# Side-chain changes in a nanobody designed against an *Algimonas* DUF952 protein

The chosen site on the DUF952 domain-containing protein from *Algimonas* poses a problem of mixed chemistry. Hydrophobic residues (Leu34, Phe40, Phe57, Phe89) lie among histidines and charges of both signs, so a binder must cover nonpolar surface without stranding polar groups. All structures and outcomes described here were computed, and none was measured.

Target sequence, possibly one domain of the protein: MSEITPTATTVYKILTPDEWDKVCGEGETRGSPLDRADGFIHFSTPAQLSDTLSKHFTGAGPLVLAEIPLSQLSEQDVRWEAARQGDLFPHLYGILRRDSISQHWPLHADDRGVYVLPETMSQT

Starting nanobody: QVQLVESGGGLVRTGGSLRLSCAASGSISGGFRAKWYRQAPGLQREWIATIGIEGAVKYASSVEGRFTGSRENEETVYLYLNNLEPEDTAVYYCEVADFFTGEKYWGQGTQVTVSS

A model of the two together, with the target as the first chain:
């Protein structure tokens, strides 16, 4: 009854420029300050990105969007956990390695404050 | 700066219900993750529920099935206490963690007293 099969094959992490620089310099990350406080890294599916950006990142300035194919992560470390609307959000209980990030893009808000997602995302 | 307000405690009989609220405002522009704790006299503080930034709720086994957490919005969460028992008597605390900084804040607590 509670088993919902996720359809996404790719998940995304929104990072600040300083967080991105740290991932590149150290080769890995345990996530944002909140991720570390929660004990897991919060990812978004392609369908969840716009809502996450509008709810949590309005006014945050330049960001980096990182693309992570689920095949690059240990299946036992990825959990799909229910959120406020019953939708499942992907969480990584572990370390995100730079080598697991297949693509990345700068994100900038337009003159209305809305972040524009790159057209070259895998979107699956 | 963050202003955290807890409320909803009170005196109820065994089997009764209460709704606790935890409201945070000020410098928490990206939202917050909330945790509920309680502390009975002479005991250590006990984690009872976590309301995640995405709204998911996890519970300690001692309260699962009786307590329900929810997120109203990016500034307010609730904890519904149902089927209360005398051992649920405690001061209930809300801890919030800022989405961006991970900085933690505590309220002063709200007293819940369950009479037999």
């Amino acid at each position: 009854m509670s088993e919902i099969t996720p359809t996404a094959t790719t998940v995304y992490k929104i990072l600040t420029p300083d967080e991105w620089d740290k991932v590149c310099g150290e080769g890995e990350t345990r996530g944002s300050p909140l991720d570390r406080a929660d004990g897991f890294i919060h990812f978004s599916t392609p369908a969840q990105l716009s809502d996450t950006l509008s709810k949590h990142f309005t006014g945050a300035g330049p960001l980096v969007l990182a693309e992570i194919p689920l095949s690059q992560l240990s299946e036992q470390d990825v959990r799909w956990e229910a959120a406020r609307q019953g939708d499942l959000f992907p969480h990584l209980y572990g370390i995100l390695r730079r080598d697991s990030i297949s693509q990345h893009w700068p994100l900038h808000a337009d003159d209305r404050g809305v972040y524009v997602l790159p057209e070259t995302m895998s979107q699956t | 700066q963050v202003q955290l307000v807890e409320s909803g405690g009170g005196l109820v009989r065994t089997g009764g219900s209460l709704r606790l609220s935890c409201a945070a405002s000020g410098s928490i522009s990206g939202g917050f993750r909330a945790k509920w704790y309680r502390q009975a006299p002479g005991l250590q503080r006990e984690w009872i529920a976590t309301i995640g930034i995405e709204g998911a709720v996890k519970y300690a086994s001692s309260v699962e099935g009786r307590f329900t957490g929810s997120r109203e919005n990016e500034e307010t969460v609730y904890l519904y206490l149902n089927n209360l028992e005398p051992e649920d008597t405690a001061v209930y605390y809300c801890e919030v963690a800022d989405f961006f900084t991970g900085e933690k804040y505590w309220g002063q607590g709200t007293q819940v007293t369950v009479s037999s």

Residues are numbered sequentially along each chain, without an antibody numbering scheme. Each mutant was compared with the parent sequence, meaning the best design up to that point.

## 1. A97L

A97L ranked worse than the parent sequence. Ala97, in the binder's CDR3, only grazed target Leu34. Leucine could in principle have extended that hydrophobic contact, but the mutant could not be placed reliably, perhaps for lack of room.

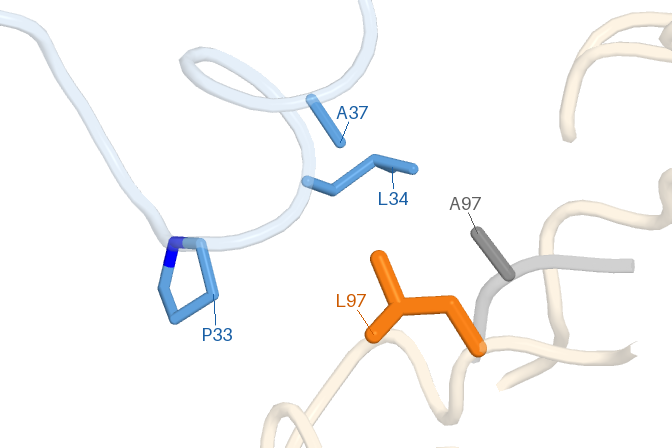
The A97L change near target Pro33, Leu34 and Ala37, with the old side chain gray, the new one orange and target residues blue. The close-ups each come from a single predicted structure, whose polar contacts are dashed; the discussion ignores those that don't recur across predictions.

## 2. G52Y

G52Y produced a large predicted gain. Gly52, in CDR2, had made no consistent contact, whereas tyrosine lay against target Asp38 and Phe40. Its ring probably filled vacant space, with a character suited to both an aromatic and a polar neighbor. Elsewhere, binder Ile53 lost contact with target His42, and binder Lys58 came near the similarly charged target Arg79. This mutant became the parent sequence.

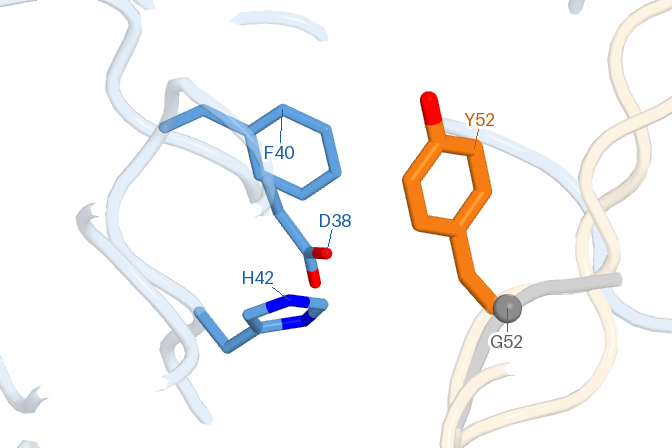
The G52Y change with target Asp38, Phe40 and His42.

## 3. A56K

The A56K mutant was predicted to bind far worse. Ala56, in CDR2, lightly touched the target strand at Glu81, Ala82 and Ala83. Although lysine might have paired with Glu81, no dependable binding arrangement emerged. A charge may have been poorly accommodated beside the two alanines.

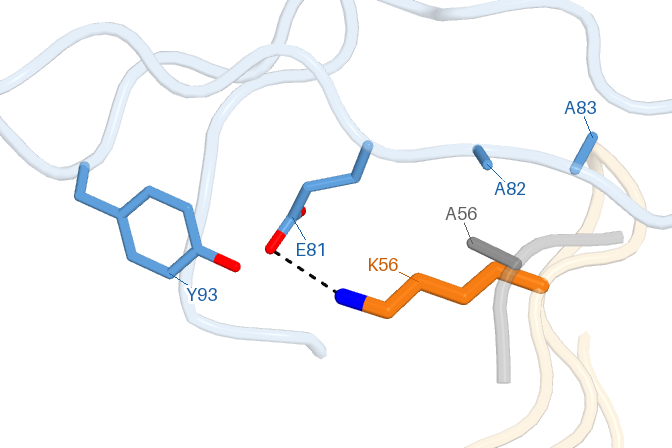
The A56K change with target Glu81, Ala82, Ala83 and Tyr93.

## 4. F99T

F99T caused a large predicted loss. Phe99, in CDR3, had rested against target Leu34, His56 and Phe57, and with threonine the model could not settle on a complex. A short, polar side chain presumably could not replace a ring spanning three residues.

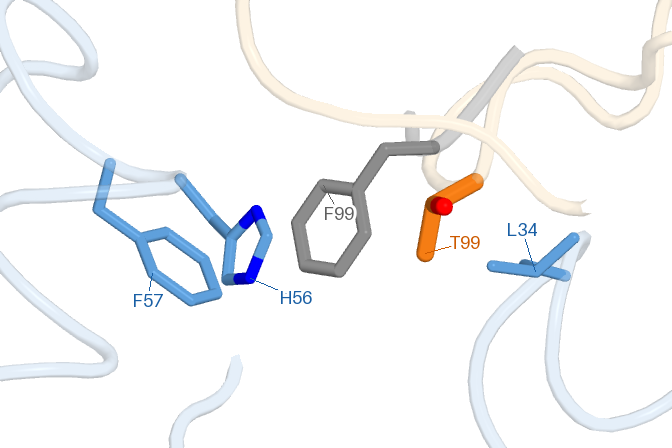
The F99T mutant laid onto the parent's pose, with target Leu34, His56 and Phe57.

## 5. G55T

With G55T, the design ranked far worse. Gly55, in CDR2, skimmed target Ala82, Ala83 and Arg84, while the mutant's position was uncertain. Glycine may have allowed a close approach or a backbone turn that threonine could not.

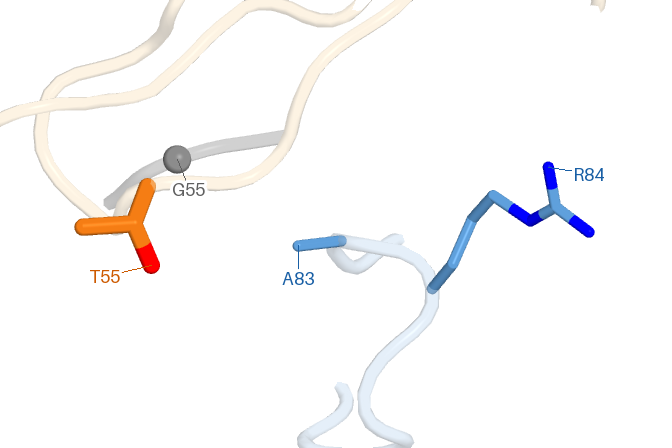
The G55T change beside target Ala83 and Arg84.

## 6. K58Y

K58Y made a much poorer predicted binder. Lys58, in CDR2, had formed a salt bridge with target Glu81 and a hydrogen bond with Tyr93. Tyrosine removed the positive charge near target Arg79, but left no reliably modelled complex. The lysine's favorable pairings apparently outweighed any repulsion.

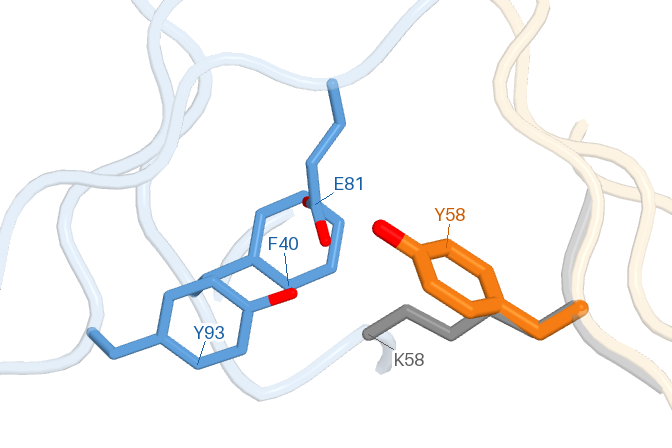
The K58Y mutant laid onto the parent's pose, with target Phe40, Glu81 and Tyr93.

## 7. R33G

A large predicted loss followed R33G. Arg33, in CDR1, had formed a salt bridge with target Asp38, and the mutant had no well-defined placement. Glycine offered neither charge nor reach, and may also have loosened the loop.

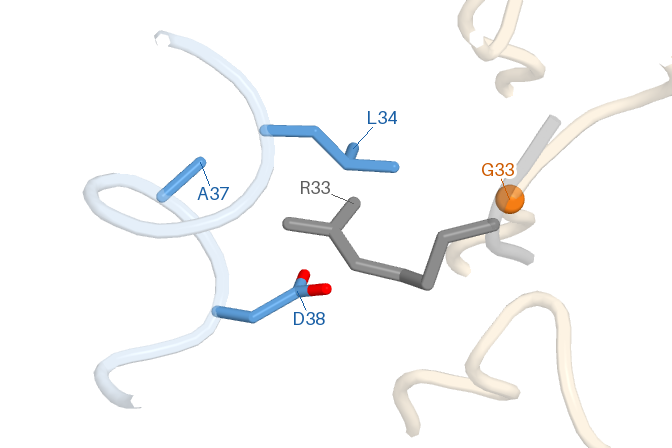
The R33G change with target Leu34, Ala37 and Asp38.

## 8. E54L

E54L ranked far below the parent sequence. Glu54, in CDR2, had hydrogen-bonded to target His42 and His91 while lying against Phe89. Leucine could supply nonpolar surface but no side-chain hydrogen bonds, and the resulting complex was unreliable. The histidines probably needed a polar partner.

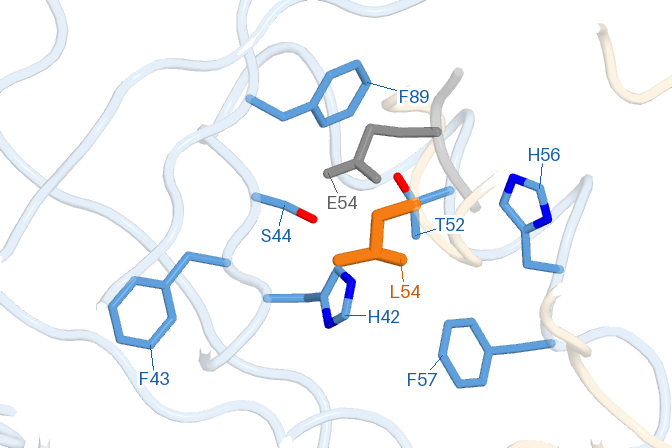
The E54L change among target residues including His42, His56, Phe57 and Phe89.

## 9. F99V

The F99V mutant was a far poorer predicted binder. The binder's ring against target Leu34, His56 and Phe57 was removed, and no credible placement resulted. Since nonpolar valine fared like threonine, the likely problem was lost size and aromatic shape, or the branching near the backbone that both share.

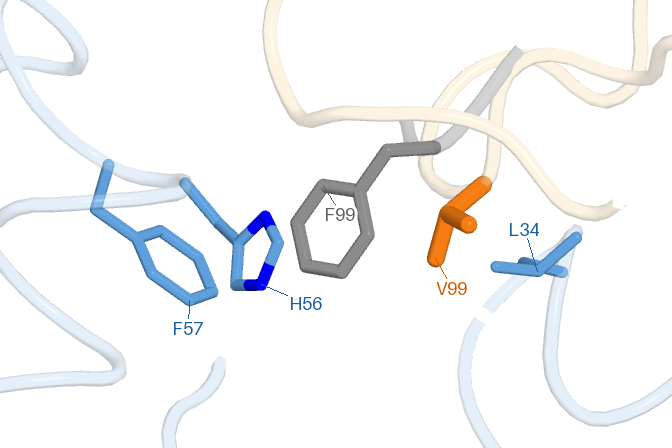
The F99V mutant laid onto the parent's pose, with target Leu34, His56 and Phe57.

## 10. G30L

G30L was predicted to bind much worse. Gly30, in CDR1, had hydrogen-bonded through its backbone to target His56, and the mutant could not be positioned with confidence. Leucine has the same backbone groups, so its bulk or conformational preferences may have prevented that close approach.

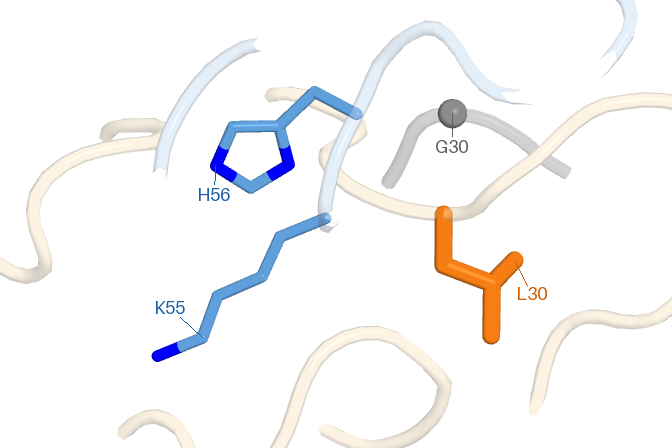
The G30L change beside target Lys55 and His56.

## 11. G55F

G55F brought a large predicted loss. Where binder Gly55 had brushed target Ala82, Ala83 and Arg84, phenylalanine gave no trustworthy interface. A large aromatic and a small polar residue had now fared alike, suggesting that this position favored having no side chain.

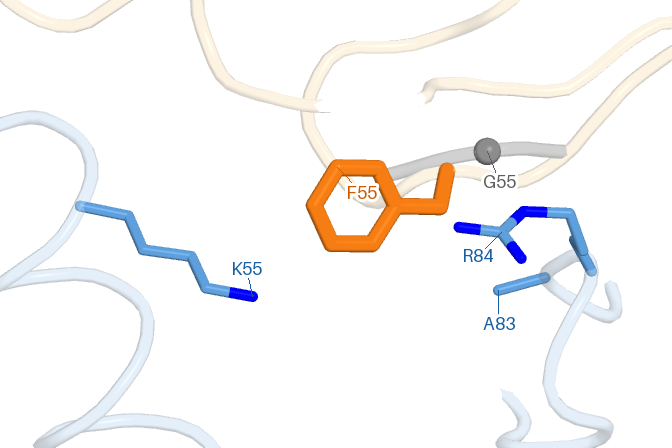
The G55F change with target Lys55, Ala83 and Arg84.

## 12. R33M

R33M ranked much worse. Methionine retained much of the length and flexibility of binder Arg33 but could not form its salt bridge with target Asp38, and the binding arrangement was unresolved. Reach alone therefore seemed insufficient.

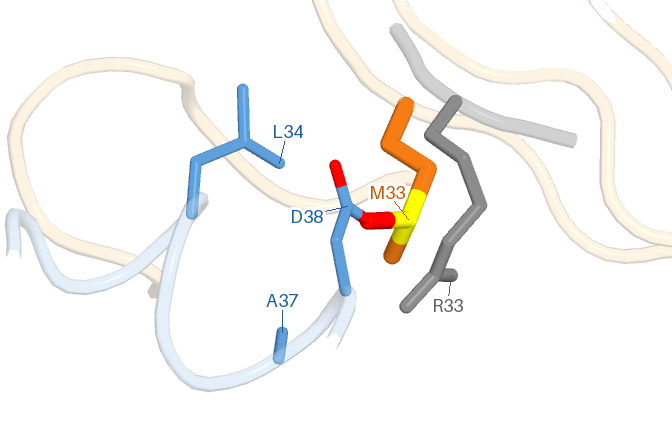
The R33M change with target Leu34, Ala37 and Asp38.

## 13. R33Q

R33Q gave a predicted loss, though a smaller one than R33G or R33M. Binder Gln33 contacted target Leu34 and replaced the salt bridge to Asp38 with a hydrogen bond. A neutral donor apparently preserved part of the interaction, while the charged arginine remained preferable.

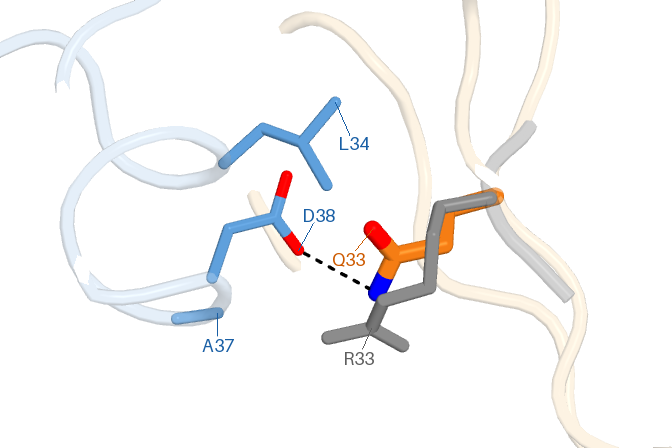
The R33Q change with target Leu34, Ala37 and Asp38.

## 14. A56L

The A56L mutant was predicted to bind far better. The binder's alanine had made only marginal contact with the target strand, whereas leucine settled against Glu81 and Ala82. Given the loss with lysine, the position seemed to reward compact, nonpolar bulk, which could cover alanine and the carbon portion of glutamate. The change was kept alongside G52Y in the new parent sequence.

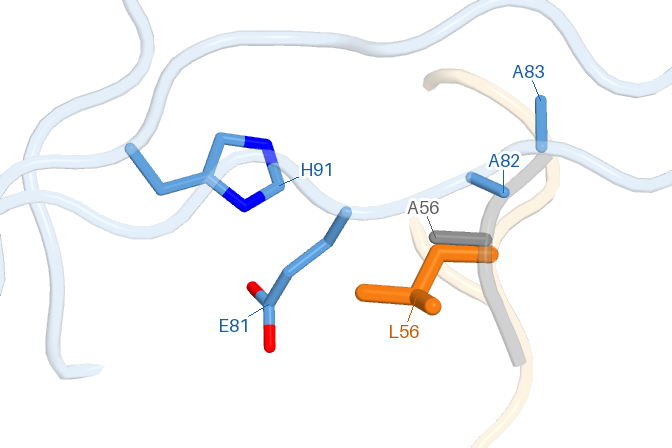
The A56L change with target Glu81, Ala82, Ala83 and His91.

## 15. G102D

G102D left the ranking essentially unchanged. Gly102, in CDR3, had scarcely met target Pro33 and Leu34; aspartate lay against both, and binder Arg33 also gained contact with Leu34. The added contact may have been offset by placing a charge against nonpolar residues. The change was not carried forward.

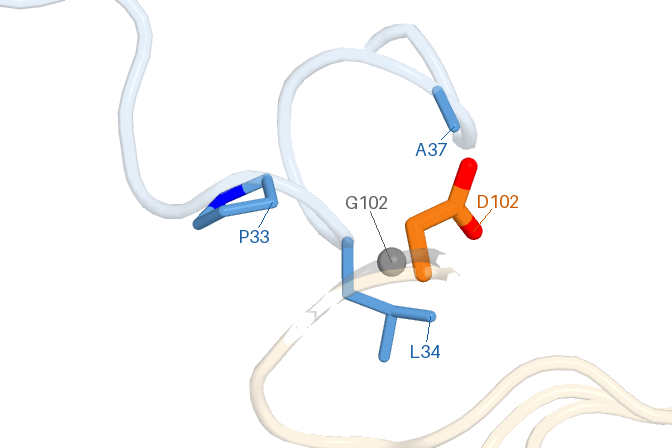
The G102D change with target Pro33, Leu34 and Ala37.

## 16. R33Y

R33Y led to a large predicted loss. Binder Arg33's salt bridge to target Asp38 was removed, and the complex could not be modelled convincingly. Tyrosine can donate a hydrogen bond, but its rigid ring may have been unable to present the hydroxyl as glutamine presented its amide.

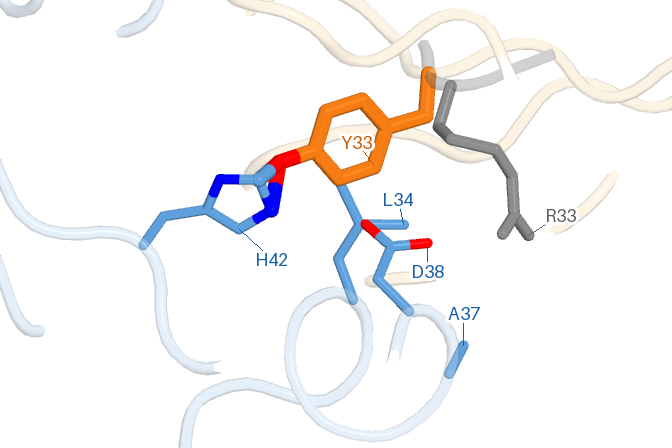
The R33Y change with target Leu34, Ala37, Asp38 and His42.

## The final design and what the target favors

The best design carried G52Y+A56L. It ranked far better than the starting nanobody, and its interface was predicted with confidence.

Final sequence: QVQLVESGGGLVRTGGSLRLSCAASGSISGGFRAKWYRQAPGLQREWIATIYIEGLVKYASSVEGRFTGSRENEETVYLYLNNLEPEDTAVYYCEVADFFTGEKYWGQGTQVTVSS

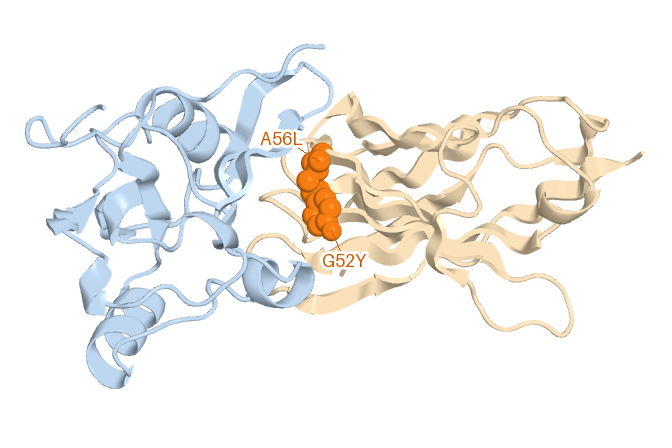
The final complex, with the target pale blue, the binder pale orange and the side chains that differ from the start as orange spheres.

The predictions favored retaining three polar anchors on the binder: Arg33 for target Asp38, Glu54 for His42 and His91, and Lys58 for Glu81 and Tyr93. They also favored a large aromatic at binder position 99 against target Leu34, His56 and Phe57. Both gains came from filling underused CDR2 positions, with an aromatic at 52 against target Asp38 and Phe40, and an aliphatic residue at 56 against Glu81 and Ala82.

Other modelled contacts went untested. Binder Ile53 touched target His56, and Phe100 touched His56, Phe57 and Ala60. In the binder's framework, Glu74 met target Lys55 and His56, and Arg71 made a backbone hydrogen bond with Arg84.

The predictions disfavored neutralizing the anchors, shrinking Phe99, placing lysine at 56, or enlarging binder Gly30, Gly55 or Ala97. Sparse contact alone did not identify room for improvement: neighboring positions 55 and 56 both began with little, yet only 56 gained from a larger side chain.